Reading the interface of a minibinder against a DUF4326 protein

A tyrosine flanked by lysines stands out on a loop of the target, a DUF4326 domain-containing protein. The starting binder, a helical protein of 63 residues, meets this loop with its second and third helices. All structures and binding effects here are computed estimates, untested by experiment.

Target sequence: MCYVVNKYKTEFDVDIQRGTIWGNPHKDGTRTENIERFKNHLKDEIRRGNITREMLLSLHGKRLGCTCSPLPCHGDIIAVLVNKLAGTHTELDI

Starting binder: SAEVQRLIDRVEAALNAGDVDAAERNYYELVEYISETGEQPDGETDRMIRDLRRRIKARKAQQ

Backbone model:
Amino acid sequence: MCYVVNKYKTEFDVDIQRGTIWGNPHKDGTRTENIERFKNHLKDEIRRGNITREMLLSLHGKRLGCTCSPLPCHGDIIAVLVNKLAGTHTELDI
Amino acid sequence: SAEVQRLIDRVEAALNAGDVDAAERNYYELVEYISETGEQPDGETDRMIRDLRRRIKARKAQQ
């Protein structure tokens, strides 16, 4: 199972903050607005081939490190998608 | 940010005084502030915060 942890409280496996391929480039809106914009960003990166199904599945069983937990963040979007892909044998429409 | 640096300084002071319990309390106040404000520390500040956690854990292991 893939899930988000606070990188300053818990050991983590993958850093998902800005500066990584998993980062949310949207920082100027509210928390909710930036997360919503991240959903579209992730879809675009997948369509462009910059983030592949194999890359997403590589996060299965990993702890995603950010500074936001327990507050909502873009990592929750990533984790939901990864867990859905790992839990199904059907193509996932993003 | 100036507040993050102030909070870091409080953790450092507690460690220098040998008060591990205060250092830990001050550390979690720092972490909570970052989470609530949504601030992403830059690379240098991030390394400082992670170093503080390692030092606190090491001091607790010596108790």

Each candidate makes substitutions in the incumbent, the best binder so far, and is compared with it.

Problem. The first candidate changes Tyr28 to Phe and Ile34 to Lys in helix 2, and Arg53 to Asp in helix 3. Tyr28 rests on target Lys9, and Ile34 on target Tyr8 and Thr67. Arg53 bonds to the target's Lys9 backbone and forms a salt bridge with its Glu11. What happens?

Solution. The modelled interface deteriorates sharply, leaving no reliable pose. Asp could repel target Glu11, and Lys puts charge into a nonpolar contact, but their effects cannot be separated.

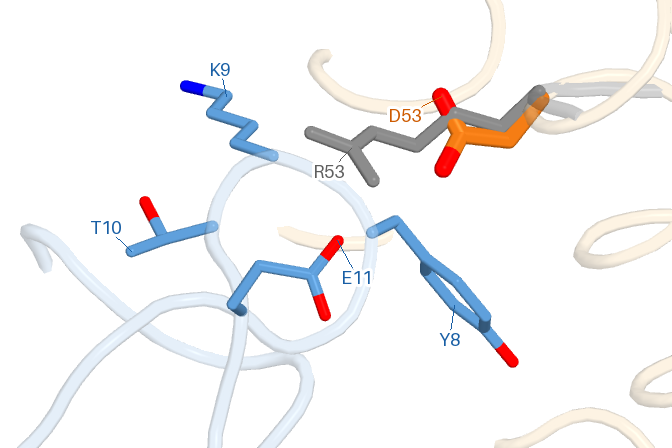
Arg53 to Asp, laid onto the earlier pose, near target Tyr8, Lys9 and Glu11, with the old side chain gray, the new orange and target residues blue. Each close-up shows one of several predicted models, with close polar atoms joined by dashes; the text goes by what most predictions agree on, which may be fewer bonds.

Problem. What follows from Tyr28 to Arg, Pro41 to Gly and Ile49 to Ala? Tyr28 touches target Lys9, while the binder's loop Pro41 and helix 3 Ile49 both lie against target Tyr8.

Solution. Predicted affinity falls steeply, and no dependable pose emerges. Smaller side chains plausibly strip the cover from the target's aromatic ring, though Arg beside Lys9 may also contribute.

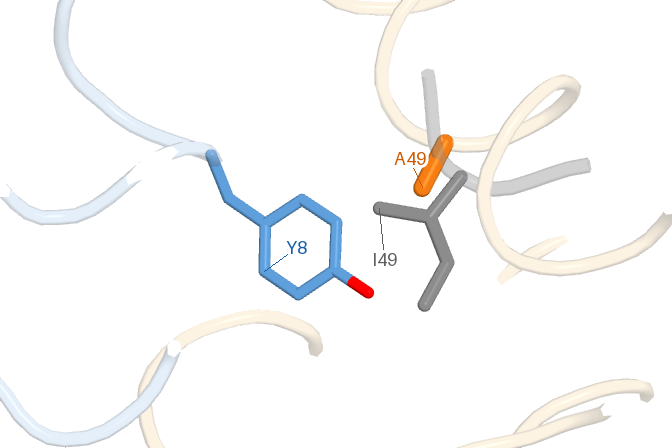
Ile49 to Ala beside target Tyr8.

Problem. Consider Tyr27 to Ser, Ser35 to Tyr and Arg53 to Ala. In helix 2, Tyr27 touches target Tyr8 and hydrogen-bonds to its backbone, while Ser35 bonds to target Arg31 and the Cys68 and Ser69 backbone. Arg53 holds target Lys9 and Glu11. How does this fare?

Solution. It is predicted to diminish binding greatly, with no trustworthy placement. Shortening positions 27 and 53 probably removes polar anchors, and Tyr may crowd position 35.

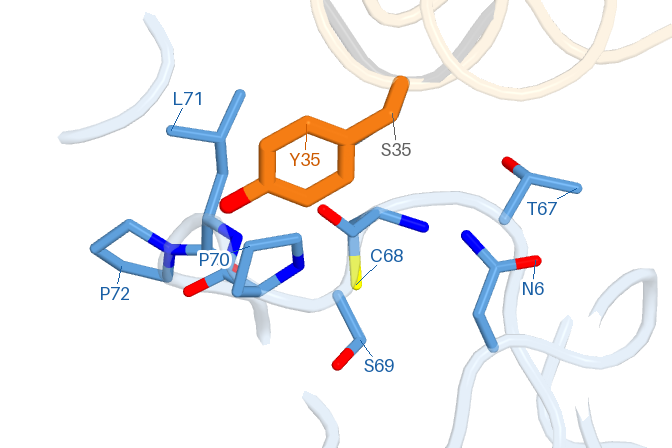
Ser35 to Tyr, laid onto the earlier pose, near target Thr67, Cys68 and Ser69.

Problem. What about Tyr27 to Met, Ser35 to Asn and Gln40 to Tyr? Tyr27 bonds to target Tyr8, and Ser35 to target Arg31, Cys68 and Ser69. Gln40, in the binder's loop, lies along target Gln17 and Arg18, hydrogen-bonding to the latter.

Solution. Again the modelled interface deteriorates severely, and the pose is uncertain. Met lacks a hydroxyl, and the other replacements may disturb hydrogen-bond geometry; no single cause is isolated.

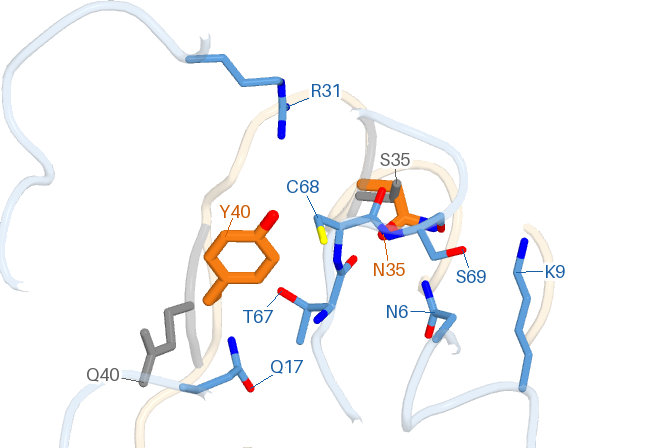
Ser35 to Asn and Gln40 to Tyr, laid onto the earlier pose, near target Gln17, Arg31 and Cys68.

Problem. Gln5 and Glu12, in helix 1, make no lasting contact with the target. What do Gln5 to Arg and Glu12 to Gln do?

Solution. Predicted affinity is essentially unchanged, and the incumbent stays. Both positions remain outside the interface, which likely explains this, although binder Tyr27 loses its packing against target Tyr8.

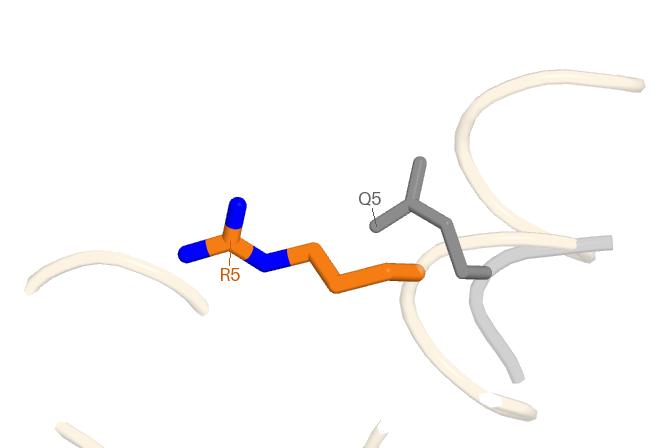
Gln5 to Arg, with no target residue close enough to draw.

Problem. Glu36, in helix 2, grazes target Arg31 and Leu71, while Ile56, in helix 3, has no persistent target contact. What comes of Glu36 to Gln and Ile56 to Val?

Solution. The modelled interface improves, and both substitutions enter the incumbent. Gln36 still only grazes the same residues and Val56 stays clear, but binder Arg53 now leans on target Tyr8. A subtle repositioning is possible; the substituted residues' own contacts do not explain the gain.

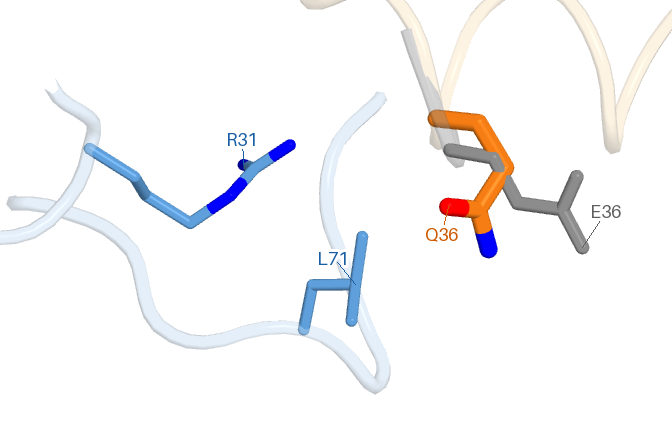
Glu36 to Gln near target Arg31 and Leu71.

Problem. Arg53 now lies against target Tyr8 and Lys9, bonds to their backbone and pairs with target Glu11. What does Arg53 to Tyr do alone?

Solution. It is expected to reduce affinity. Tyr53 keeps only the packing against target Lys9, and binder Ser35 trades its bond to target Cys68 for one to Asn6. A neutral ring apparently cannot replace arginine's charge and hydrogen-bond donors.

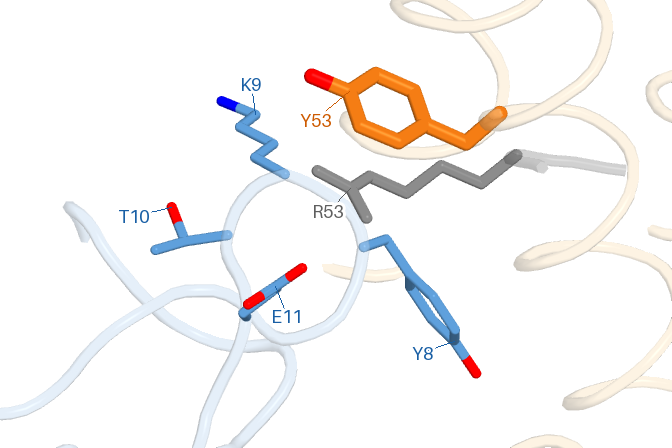
Arg53 to Tyr beside target Tyr8, Lys9 and Glu11.

Problem. How do Asp9 to Asn and Gln40 to Glu fare? Binder Asp9 sits in helix 1, off the interface; Gln40 touches target Gln17 and Arg18 and bonds to the Arg18 backbone.

Solution. Predicted affinity holds level, so neither is kept. Asn9 stays off the interface. Glu40 retains the old contacts and adds a salt bridge with target Arg18, while the binder's Gln36 and Glu39 gain backbone bonds to target Arg31 and Thr67. Extra contacts evidently need not bring a net gain.

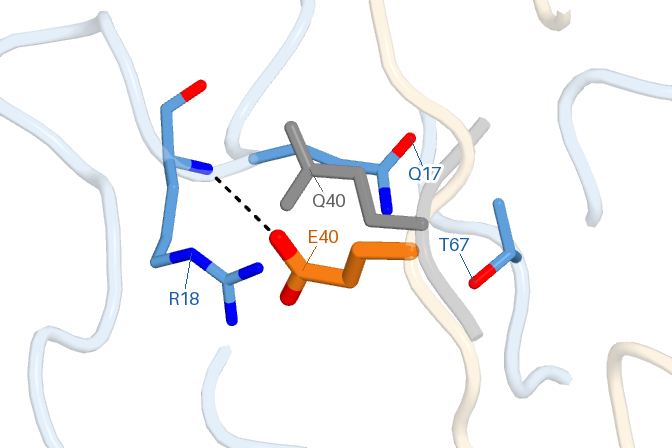
Gln40 to Glu near target Gln17, Arg18 and Thr67.

Problem. In the incumbent, Ser35 hydrogen-bonds to the backbone of target Thr67 and Cys68, and through its own backbone to target Arg31. What is the effect of Ser35 to Leu?

Solution. This single substitution is predicted to diminish binding markedly. Leu35 touches target Cys68 and Leu71, but the hydrogen bonds vanish, the pose shifts and binder Tyr28 leaves target Lys9. The spot seems to need a small hydroxyl-bearing side chain, consistent with the earlier Tyr and Asn candidates.

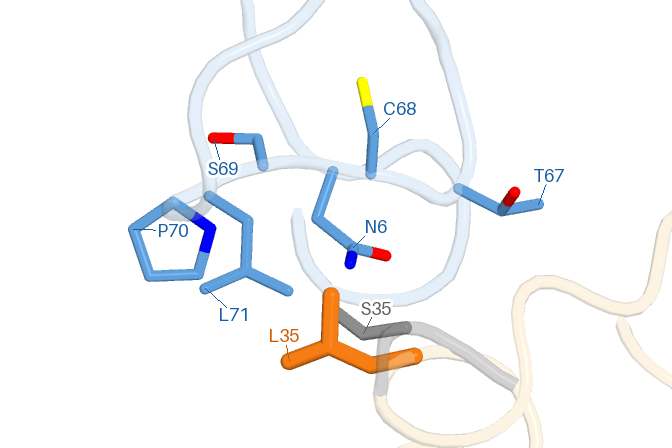
Ser35 to Leu near target Thr67, Cys68 and Leu71.

Problem. Tyr28 rests on target Lys9, which Glu32, also in helix 2, now only brushes. What results from Tyr28 to Lys and Glu32 to Ile?

Solution. Predicted affinity falls, and the binder docks differently. Lys28 bonds to the backbone of target Gly49 and touches Asn50, Thr52 and Met55; Ile32 meets target Glu54, Met55 and Ser58. Adding positive charge and removing negative charge near target Lys9 may disfavor the original pose.

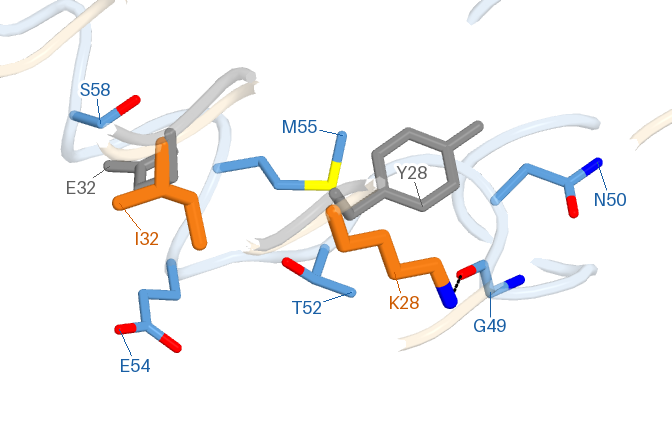
Tyr28 to Lys and Glu32 to Ile near target Gly49, Glu54 and Met55, with the old binder laid onto the new pose.

Problem. Take Ser35 to Phe, Gln40 to Arg and Ile49 to Val. The old residues contact, respectively, target Arg31, Thr67 and Cys68; target Gln17 and Arg18; and target Tyr8. What happens?

Solution. The modelled interface deteriorates badly. Val49 still reaches target Tyr8, but Phe35 swaps hydrogen bonds for contact with target Pro70 and Leu71, and Arg40 merely skims target Lys27. Binder Asp46 ends up near the like-charged target Asp15. Bulk at 35 and repulsion between Arg40 and target Arg18 are both plausible causes.

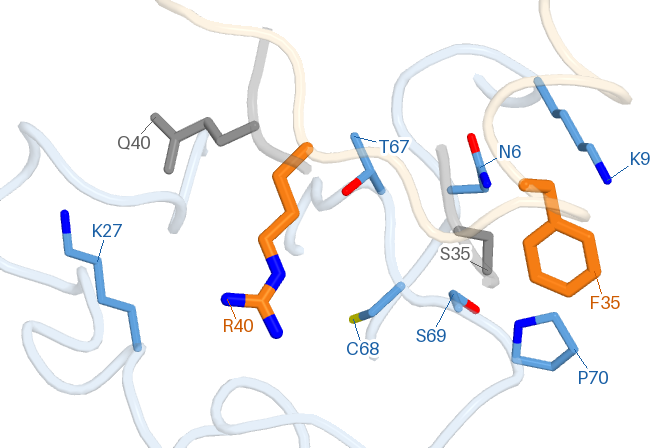
Ser35 to Phe and Gln40 to Arg near target Lys27, Cys68 and Pro70.

Problem. What does Gln40 to Glu do by itself, where Gln lies along target Gln17 and Arg18?

Solution. The modelled interface is about as good as before, and the incumbent stands. Glu40 adds a hydrogen bond to target Gln17 and a salt bridge with Arg18. The cost of shedding water from the charges may offset their attraction.

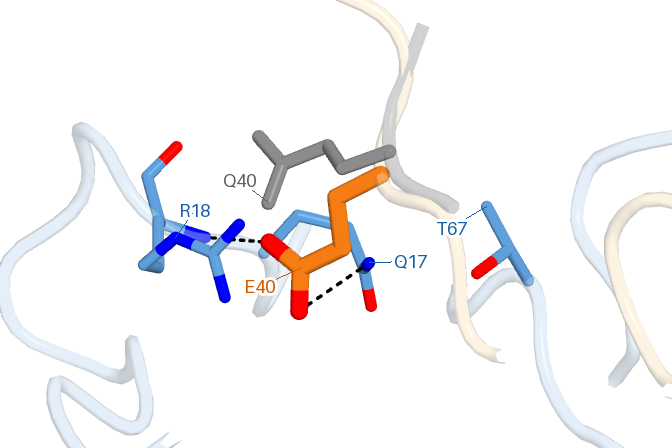
Gln40 to Glu beside target Gln17, Arg18 and Thr67.

Problem. How do Tyr28 to Met and Arg53 to Tyr fare together? Tyr28 touches target Lys9, and Arg53 engages target Tyr8, Lys9 and Glu11.

Solution. The pair is expected to reduce affinity. Both new residues touch target Lys9, and Tyr53 bonds to its backbone, but the Glu11 salt bridge is gone. Since Arg53 to Tyr also loses ground alone, it is the likelier cause.

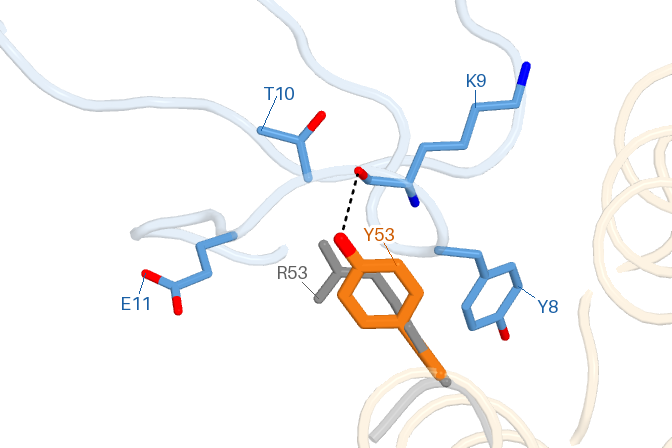
Arg53 to Tyr near target Tyr8, Lys9 and Glu11.

Problem. Tyr27 bonds to the backbone of target Tyr8, helix 2 Val31 nestles against target Tyr8 and Lys9, and loop Glu39 brushes target Thr67. What follows from Tyr27 to Phe, Val31 to Gln and Glu39 to Gly?

Solution. Predicted affinity falls a long way. Gly39 makes a backbone bond to target Thr67, but Phe27, lacking a hydroxyl, hardly reaches target Tyr8, and Gln31 touches only target Lys9. Loosening the grip on Tyr8 probably accounts for the decline.

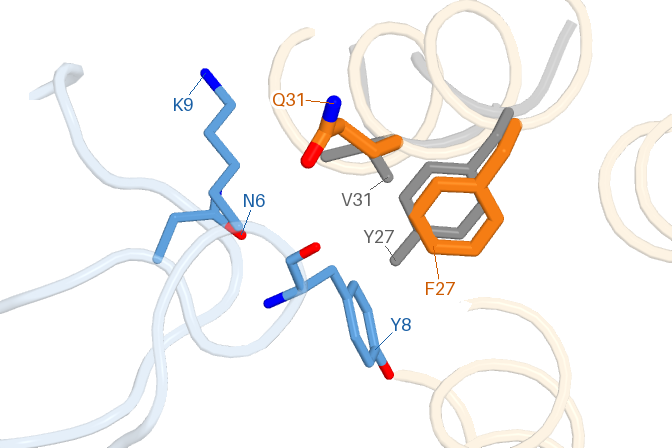
Val31 to Gln and Tyr27 to Phe near target Asn6, Tyr8 and Lys9.

Problem. Consider Tyr28 to Asp, Gln40 to Glu and Arg54 to Ala. Tyr28 rests on target Lys9, Gln40 meets target Gln17 and Arg18, and Arg54, in helix 3, has no regular partner on the target. What is the result?

Solution. The combination is predicted to boost binding and becomes the incumbent. Glu40 again bonds to target Gln17 and pairs with Arg18, while neither Asp28 nor Ala54 keeps a target contact. Glu40 alone makes no difference, so the others probably contribute, perhaps by making the binder more negative opposite a lysine- and arginine-rich site.

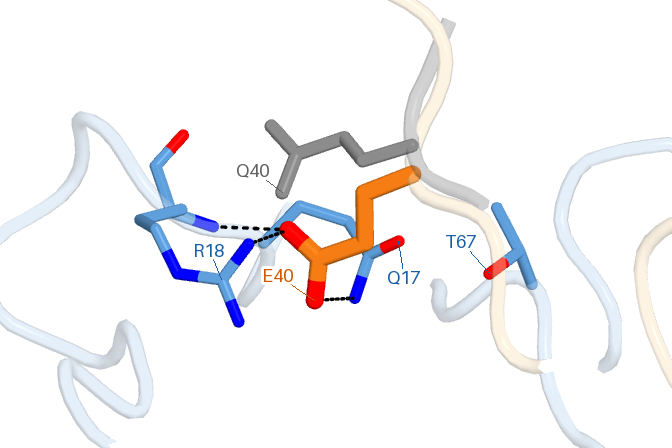
Gln40 to Glu alongside target Gln17, Arg18 and Thr67.

Problem. Asp42, in the binder's loop, has no sustained contact with the target. What does Asp42 to Met do?

Solution. It is expected to enhance affinity and is kept. Met42 lightly touches target Arg18 and Gly19. Its flexible nonpolar side chain may cover the edge of the site, though so faint a contact is only a partial explanation.

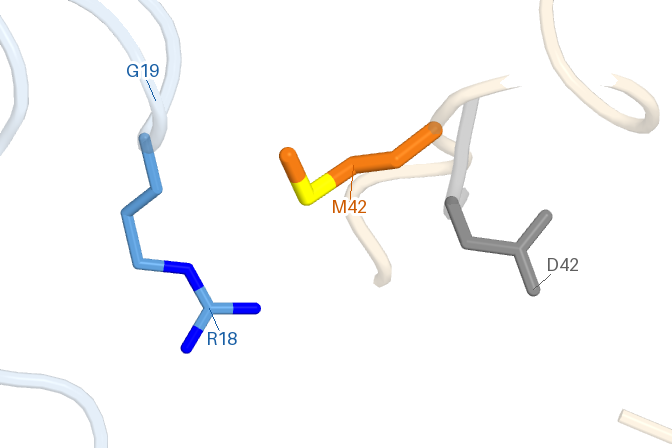
Asp42 to Met near target Arg18 and Gly19.

The best design carries Tyr28 to Asp, Glu36 to Gln, Gln40 to Glu, Asp42 to Met, Arg54 to Ala and Ile56 to Val. Its predicted affinity is far above that of the start, and its interface is modelled with confidence.

Final binder: SAEVQRLIDRVEAALNAGDVDAAERNYDELVEYISQTGEEPMGETDRMIRDLRARVKARKAQQ

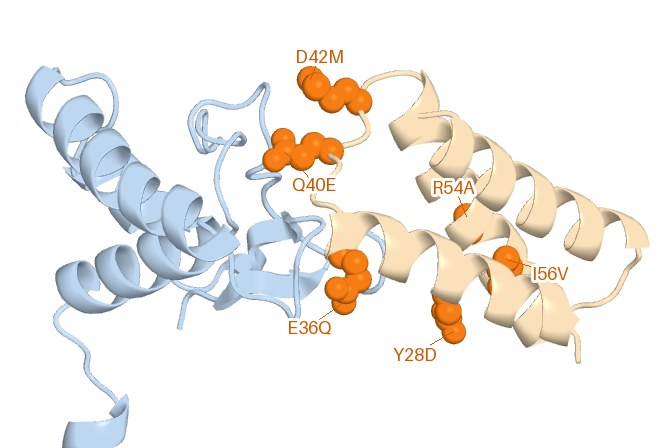
The whole final complex, target pale blue and binder pale orange, with side chains that differ from the start as orange spheres.

The predictions favor a binder that encloses target Tyr8 with nonpolar Val31, Ile34, Pro41 and Ile49, while Tyr27 bonds to its backbone and Asp46 bonds to it and pairs with target Lys7. They favor a small hydroxyl-bearing residue at binder position 35, against the target's Cys68 loop, and Arg at 53 to reach the target's Tyr8 and Lys9 backbone and, with binder Lys57, its Glu11. Gln or Glu suits position 40, Met suits 42, and 28 needs no aromatic ring.

They disfavor bulk at 35 and Tyr at 53. On weaker evidence from combined substitutions, they also disfavor thinning the cover around target Tyr8 or adding positive charge opposite target Lys9 and Arg18.